How does a small antibody domain get a grip on a surface where greasy and charged side chains lie side by side? That was the problem posed by our target, a VOC domain-containing protein. Its site, built from loops and short stretches of strand, mixed leucines and prolines with acids, bases and a histidine. Covering hydrocarbon generally pays, whereas taking water away from a polar group costs something unless a new partner is supplied.

The target had this sequence: MSDTPDVGFNGVHHLSLTVTDLEASVAWYQRVFRTERLDVKIPHYGRKETGYSVLLPEPRSGLIFGLHTNTGNRGEPFDEARTGLDHVSFSVASRDDLVAWTVWLDSLGIDHTGVVDETDPIVYSTVVFRDPDNIQLELIVAS

The starting binder was a nanobody of 113 residues: DVQLVESGGGLVQPGGSLRLSCAASESISNFKLAAWYRQGPGEQRELVAVIFLNGESLYADSVKGRFTISRDNAKNMVYLLMSNLRPEDTAVYYCNRLTDDPWGQGTQVTVSS

Modelled complex:
Amino acid sequence: MSDTPDVGFNGVHHLSLTVTDLEASVAWYQRVFRTERLDVKIPHYGRKETGYSVLLPEPRSGLIFGLHTNTGNRGEPFDEARTGLDHVSFSVASRDDLVAWTVWLDSLGIDHTGVVDETDPIVYSTVVFRDPDNIQLELIVAS
Amino acid sequence: DVQLVESGGGLVQPGGSLRLSCAASESISNFKLAAWYRQGPGEQRELVAVIFLNGESLYADSVKGRFTISRDNAKNMVYLLMSNLRPEDTAVYYCNRLTDDPWGQGTQVTVSS
Repeated sequence: MSDTPDVGFNGVHHLSLTVTDLEASVAWYQRVFRTERLDVKIPHYGRKETGYSVLLPEPRSGLIFGLHTNTGNRGEPFDEARTGLDHVSFSVASRDDLVAWTVWLDSLGIDHTGVVDETDPIVYSTVVFRDPDNIQLELIVAS
Repeated sequence: DVQLVESGGGLVQPGGSLRLSCAASESISNFKLAAWYRQGPGEQRELVAVIFLNGESLYADSVKGRFTISRDNAKNMVYLLMSNLRPEDTAVYYCNRLTDDPWGQGTQVTVSS
């Protein structure tokens, strides 16, 4: 008989990103995702001298964006070819929501792929765009 | 759509306490978050506390340790317990679910010796 514990989690609590220009990225994320800024600085656990994060709660989803400054950051843009993160994907309810996002991104002057529909190996639709550090962001609906 | 009505403000001496209330026109059990904001004279409105559906709460550094946000889903109420009040806490306090919801009239808190 297995004694495997009933371990699990309730989804993503927060997304933390190291950015090259904290205040510029705060403004960008607040504008694009219509978040609030909580005026708090969270020191890095165990490495308090290396920087801190600020928190941007997104009220419709409950997701928290954490934007980090870090003394080890050399100012280079994001590159998904490096080991680590390739992209972040946010689900939306429908393809109409994706279309609405393209209109929103257009109104902000943010380049994006438009709605891309794929059918093989699975059916899904996406919109992809980049933050100020070239971090790849995706909106997705899968049928 | 959602109407939020703030109350409980007043004049208080430094070091005193107040409990602000926020009554919602619909069930708050559907709110992913609720928040208290404040706006001092000539200042921009700032977020001071957030409470999430799961009860987790976050605070601005300026109020951490002194303010407590809470929610009572059965009474459709969100509260802000403010203690050890300081003159710089003087502001009109607002509650809101989302930044693009209409703002209420707020409730004035004045901390003065």

Nobody measured binding here, so every structure and outcome I describe came from a computational prediction. Residues are numbered sequentially along each chain, not by an antibody convention.

In the starting model, the binder's CDR2 laid Phe52 against the target's Gly62 and Ile64, set Leu58 against its Leu38 and Leu55, and hydrogen-bonded through Glu56 to its His13. Leu33 of CDR1 and Leu98 of CDR3 shared target Pro59, while binder Asp100 formed a salt bridge with target Arg34. The framework met the target loop running from Glu36 to Lys41. A script then chose changes, making each mutant from the best design so far, which I call the incumbent.

After L58S, the binder was predicted to hold the target far more loosely than the starting design did. Leu58 had rested on the target's Leu38 and Leu55, and with serine there the complex could not be modelled reliably. A short, polar side chain presumably could not cover those two leucines, and the starting design stayed in place.

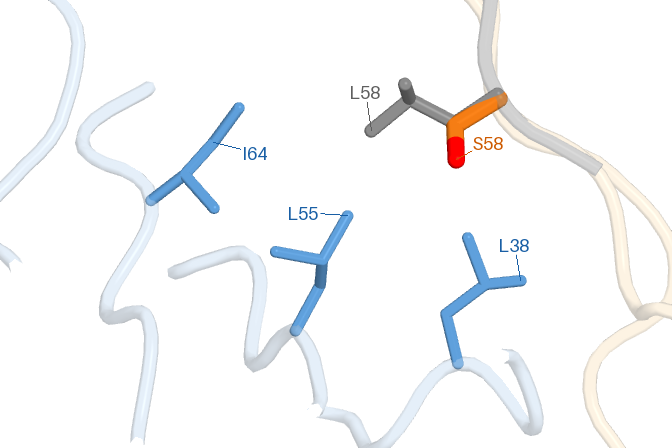
L58S is laid onto the earlier pose, with the old side chain in gray, the new one in orange, and target Leu38, Leu55 and Ile64 in blue. Here and below, any dashes link polar atoms that lie close in one sampled model; the text follows the consensus of the predictions, so the two can differ.

What E56R did to predicted binding was weaken it severely. Glu56 had been hydrogen-bonded to target His13, and the arginine mutant found no convincing placement. A carboxylate can accept a hydrogen bond from a histidine ring, whereas arginine is a longer, positively charged donor, so the likely cause was the loss of a suitable partner for His13.

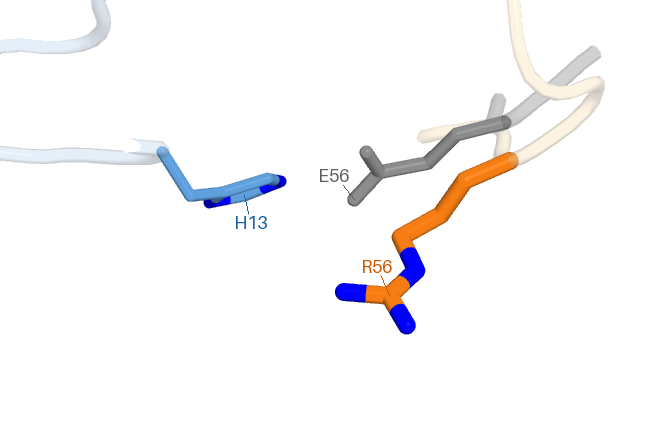
E56R is shown beside the target's His13.

Next came E56G+Y59D, which was computed to bind much more weakly than the incumbent. No trustworthy complex emerged. Glycine removed the side chain that had bonded to target His13, and aspartate put a charge where CDR2's Tyr59 had only grazed target Leu38 and Val40. The previous mutant made position 56 a suspect, but the two changes could not be separated.

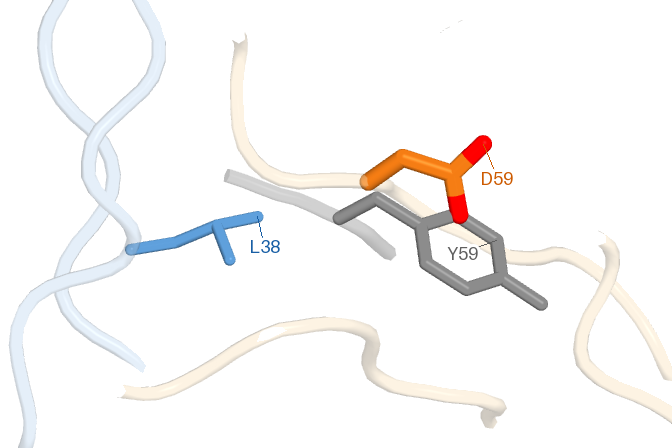
Y59D is shown with the target's Leu38.

For L33M+T99L, the modelled affinity was higher than the incumbent's. In CDR1, Met33 kept the contact that leucine had made with target Pro59 and also reached Pro57. In CDR3, Thr99 had lacked a steady partner, whereas Leu99 lay against target Pro59 and Arg60. Proline rings and the stem of an arginine offer hydrocarbon surface, so both changes plausibly extended the nonpolar contact. Neither could be credited alone, and both went forward in the new incumbent.

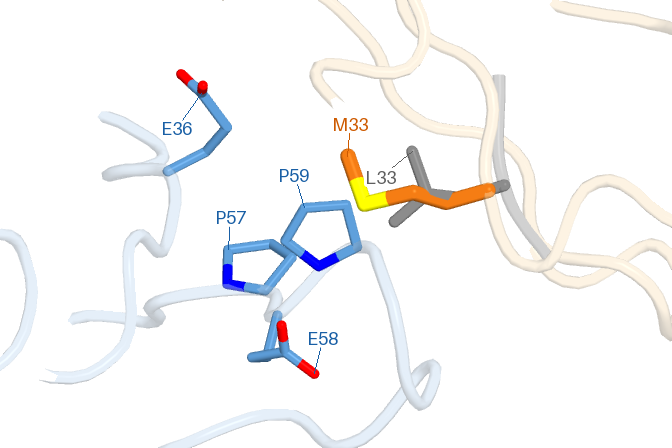
L33M is shown among target Glu36, Pro57, Glu58 and Pro59.

Predicted binding after K32Q+L99K deteriorated. In CDR1, Gln32 kept the lysine's contacts with target Arg60 and Ser61, added Gly62, and hydrogen-bonded to the backbone of Ser61. Lys99, however, left target Pro59 and Arg60 for Glu36. Losing the leucine's packing may have outweighed anything gained at position 32; a new hydrogen bond was evidently no guarantee of a better design.

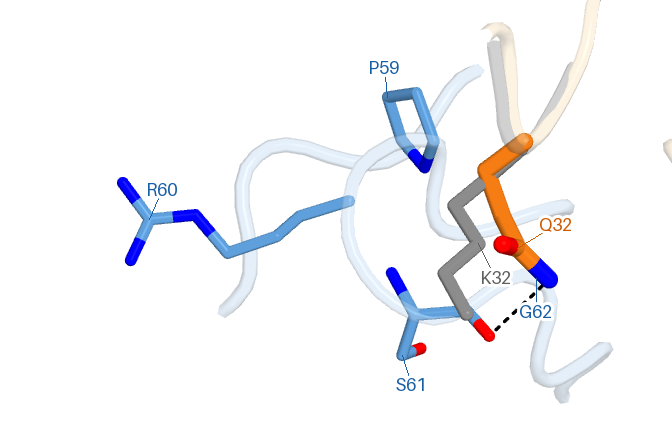
K32Q is shown along the target stretch from Pro59 to Gly62.

After R97K, the binder was expected to hold on about as tightly as the incumbent. This CDR3 position only brushed target Pro59 with either side chain, and the positive charge was conserved, which probably explains the indifference. Nearby, binder Leu99 traded target Arg60 for Arg34, and binder Leu98 let go of target Glu36. The change was not kept.

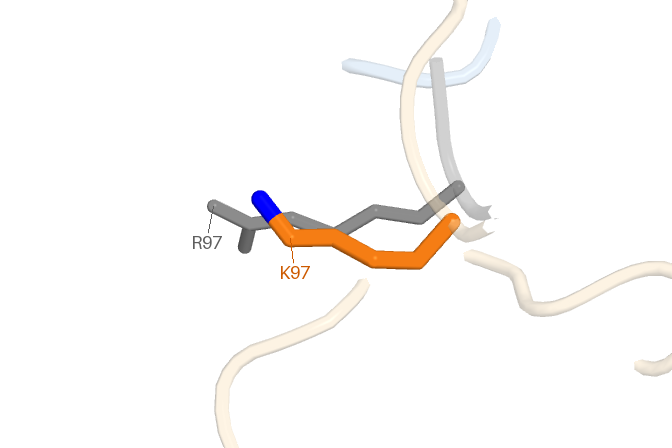
R97K is shown with no target residue near enough to draw.

The effect of E56V+L98H on computed binding was to weaken it greatly. Val56 could not make the glutamate's hydrogen bond and scarcely reached target His13. His98 stayed on target Pro59 but exchanged Glu36 for Arg60. Its neighbour Leu99 moved from target Pro59 and Arg60 to Glu36, and binder Met33 lost target Pro57. Both the polar contact and the packing over the prolines were disturbed, and either could have contributed.

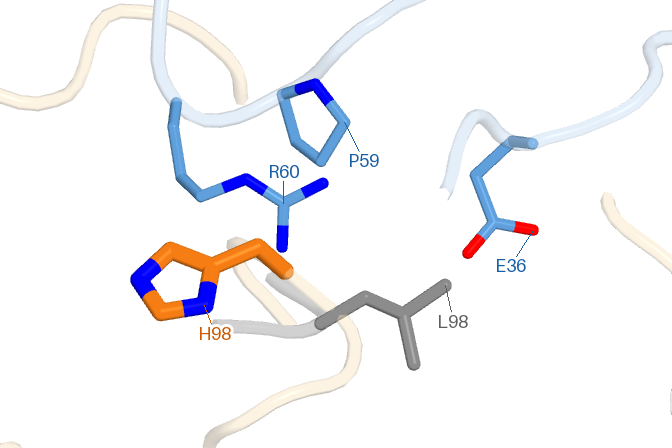
L98H is shown with target Glu36, Pro59 and Arg60.

F52M+Y59V was evaluated next, and was predicted to bind about as strongly as the incumbent. Phe52 had covered target Pro57, Gly62 and Ile64, of which Met52 retained only Ile64. Val59, like the tyrosine, just skimmed target Leu38 and Val40. Binder Lys32 lost target Ser61, but Met33 spread onto target Glu58 and Gly62, perhaps making up for the missing ring. The incumbent was retained.

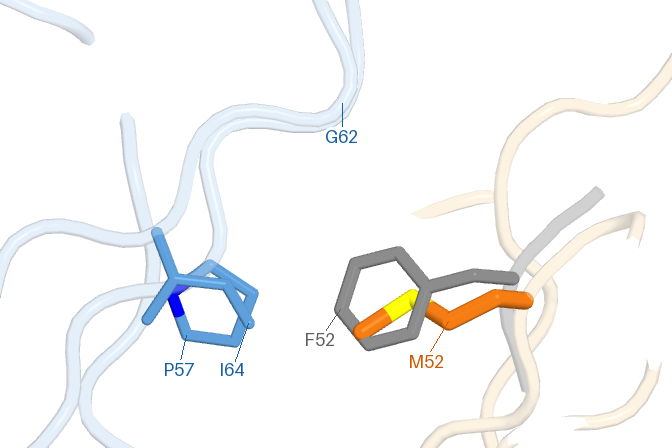
F52M is shown against target Pro57, Gly62 and Ile64.

With K32L+E56L, the predicted affinity was far lower than the incumbent's. Lys32 had lain against target Arg60 and Ser61, and Glu56 against His13; the mutant gave no dependable structure from which to read new contacts. Leucine is roughly as large as glutamate but its side chain cannot hydrogen-bond, which suggested that bulk was not enough at position 56, although the CDR1 change may also have mattered.

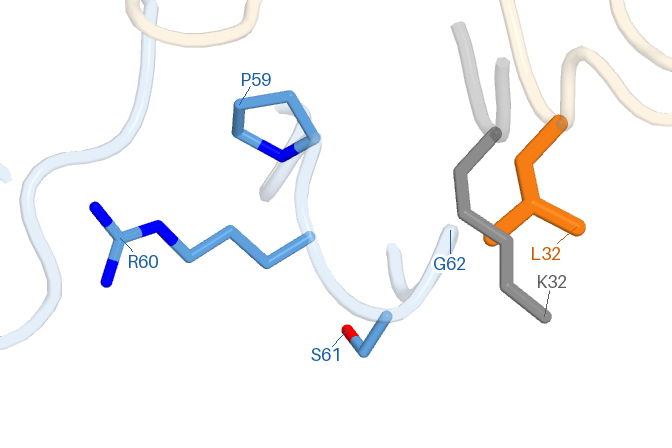
K32L is shown beside target Pro59, Arg60, Ser61 and Gly62.

Binding of the target after L99Y worsened in the model. Where Leu99 had sat on target Pro59 and Arg60, the tyrosine lay along Arg34, Thr35 and Glu36, and binder Leu98 shifted from target Glu36 to Arg60. This single change echoed the move seen with lysine at the same position. My inference is that a medium-sized aliphatic side chain suited this spot better than a large aromatic one.

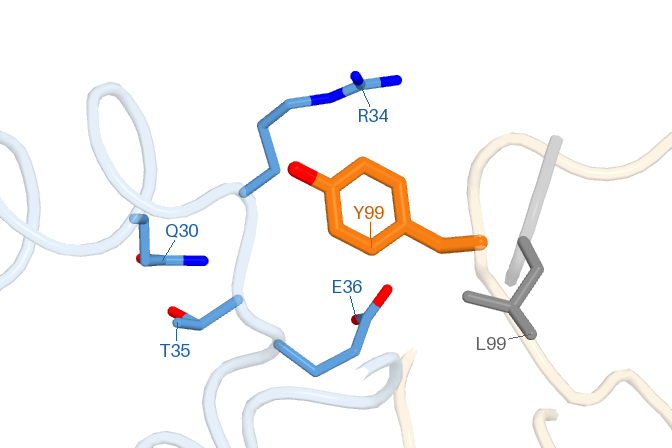
L99Y is shown with target Gln30, Arg34, Thr35 and Glu36, with the old binder laid onto the new pose.

After A34L+L98M, the binder was predicted to grip the target more tightly than the incumbent did. Met98 kept the leucine's contacts with target Glu36 and Pro59 and added Pro57, as a longer, unbranched side chain might. Binder Met33 gained target Glu58 and Gly62, while Phe52 gave up Gly62. Position 34, in CDR1, had no lasting target contact as either alanine or leucine, though it could have acted through the binder's own packing. The credit stayed with the pair, and this mutant became the incumbent.

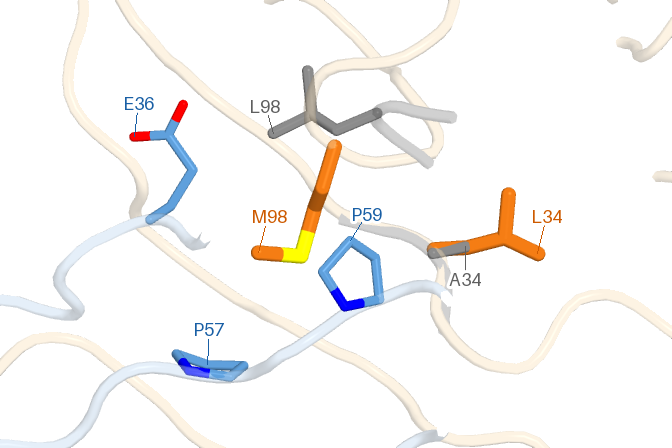
A34L+L98M is shown with target Glu36, Pro57 and Pro59.

What L58F+Y59S did to modelled binding was weaken it. Phe58 still touched target Leu38 and Leu55 and even reached Ile64, while binder Glu56 added packing against target His13. Ser59 remained at the fringe of target Leu38 and Val40. These contacts did not explain the loss. The ring may have fitted less comfortably than leucine, or the binder may have missed its tyrosine.

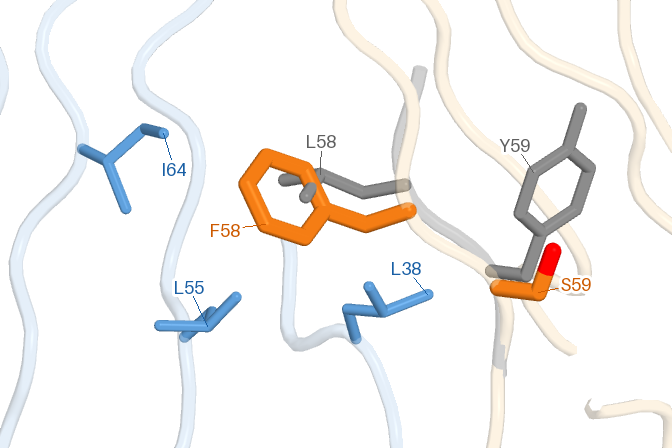
L58F+Y59S is shown near target Leu38, Leu55 and Ile64.

Then came L58V+D100E, which was computed to bind more weakly than the incumbent. Val58, one carbon smaller than leucine, kept target Leu38 but lost Leu55. In CDR3, Asp100 had been paired with target Arg60 in this incumbent, and Glu100 paired with Arg34 instead. Since a salt bridge survived, the shortened reach at position 58 seemed the likelier cause, though it was not tested alone.

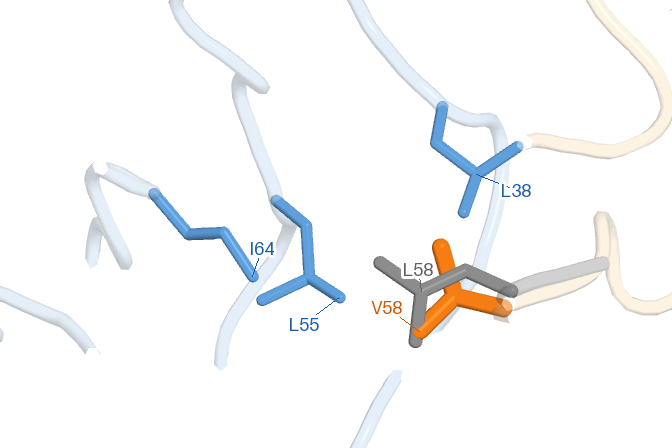
L58V is shown facing target Leu38, Leu55 and Ile64.

The E56T+L58W mutant's expected affinity was much lower than the incumbent's. Thr56 made no steady contact in place of the bond to target His13, and bulky Trp58 lay on target Leu38 and Val40, having abandoned Leu55. Binder Lys32 and Met33 lost target Ser61 and Glu58, respectively. In the framework, Tyr37 gained a hydrogen bond to target Glu36, and Glu46 no longer sat near the like charge of target Asp39. Apparently neither made up for altering both CDR2 contacts.

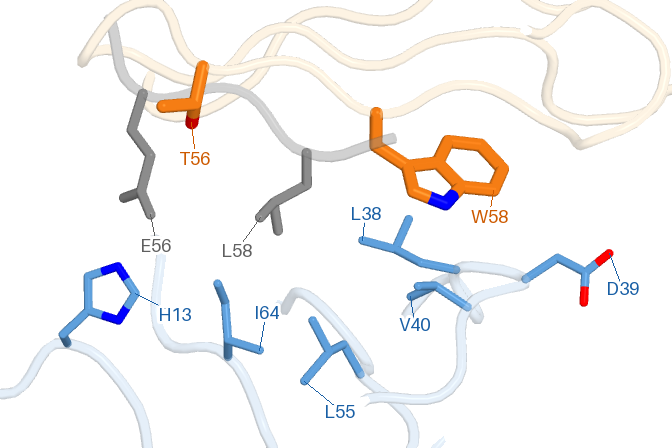
E56T+L58W is shown with target His13, Leu38, Asp39, Val40, Leu55 and Ile64.

Predicted binding after E56H+L99H deteriorated sharply. His56 hardly met target His13, so the ability to hydrogen-bond did not in itself replace the glutamate. Leu99 had no steady partner in this incumbent's model, whereas His99 lay against target Glu36 and made a backbone hydrogen bond with it. Binder Asp100 also lost its salt bridge to target Arg60. The result fitted every earlier replacement of Glu56, without isolating that change.

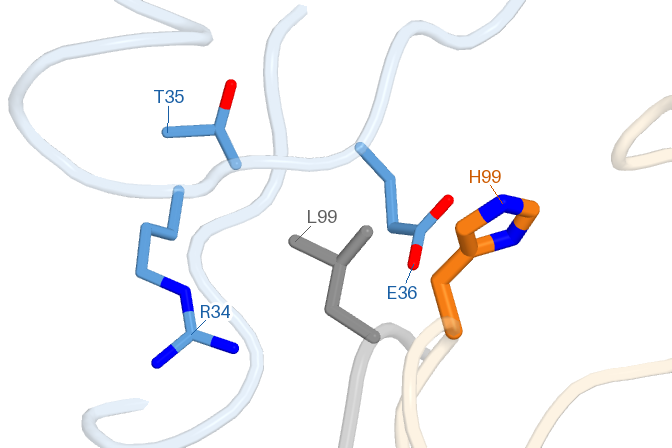
L99H is shown alongside target Arg34, Thr35 and Glu36.

After F52M, the binder held the target more tightly in the prediction than the incumbent did. Both side chains rested on target Ile64, so the direct contacts did not account for the gain. Binder Glu46 was no longer close to target Asp39, which may have eased a repulsion. Earlier, F52M had made no difference when paired with Y59V, before A34L+L98M was adopted and while the ring still covered more of the target. Either the partner change or the background could explain the contrast. This time Met52 was carried forward.

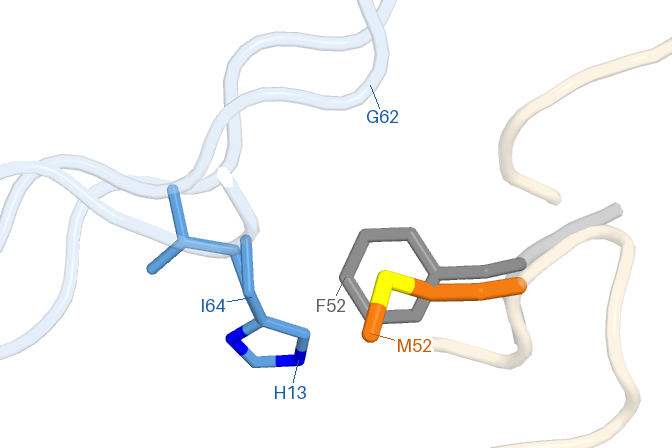
F52M is shown with target His13, Gly62 and Ile64.

The effect of L58N+L99S on predicted binding was to weaken it drastically. In this incumbent, Leu58 lay on target Leu38 and Leu55, and Leu99 was again on target Pro59 and Arg60. With small polar residues at both positions, the binder had no reliable bound arrangement. Presumably too much nonpolar contact had gone, much as when serine alone replaced Leu58.

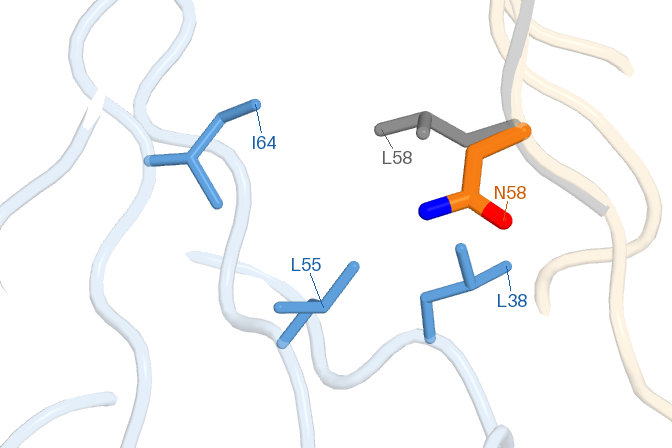
L58N is laid onto the earlier pose, beside target Leu38, Leu55 and Ile64.

The best design overall therefore carried L33M+A34L+F52M+L98M+T99L. It was predicted to bind far better than the starting nanobody, and its interface was modelled with confidence.

Its sequence was: DVQLVESGGGLVQPGGSLRLSCAASESISNFKMLAWYRQGPGEQRELVAVIMLNGESLYADSVKGRFTISRDNAKNMVYLLMSNLRPEDTAVYYCNRMLDDPWGQGTQVTVSS

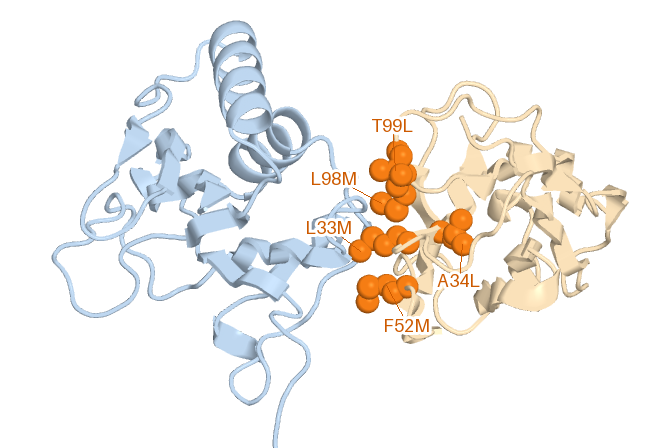
The whole final complex is shown with the target in pale blue, the binder in pale orange, and the side chains that differ from the start as orange spheres.

So what did this target want from a binder? Above all, the predictions favored keeping two CDR2 residues: glutamate at 56, hydrogen-bonded to target His13, and leucine at 58, spanning target Leu38 and Leu55. Every mutant that replaced Glu56 fared far worse, and smaller, polar and aromatic replacements of Leu58 all accompanied losses, although most came with a second change.

The predictions also favored flexible, nonpolar side chains around the target's Pro57 and Pro59, with methionines at binder positions 33 and 98 and leucine at 99. These arrived in pairs of changes, one including Leu34, so their individual shares remained uncertain. Methionine at 52, against target Ile64, helped as a single change once they were in place. The final interface also kept an acid at binder position 100 paired with a target arginine, and framework contacts whose residues were never varied: Tyr37 on target Glu36, Leu47 on target Leu38, and Asp61 bonded to the backbone of target Asp39 and Lys41.

The things to avoid, by these predictions, were giving up the carboxylate beside the target's histidine, altering the size or polarity of the binder's Leu58, and putting an aromatic or, less certainly, a polar side chain at its position 99, even when new contacts appeared in return.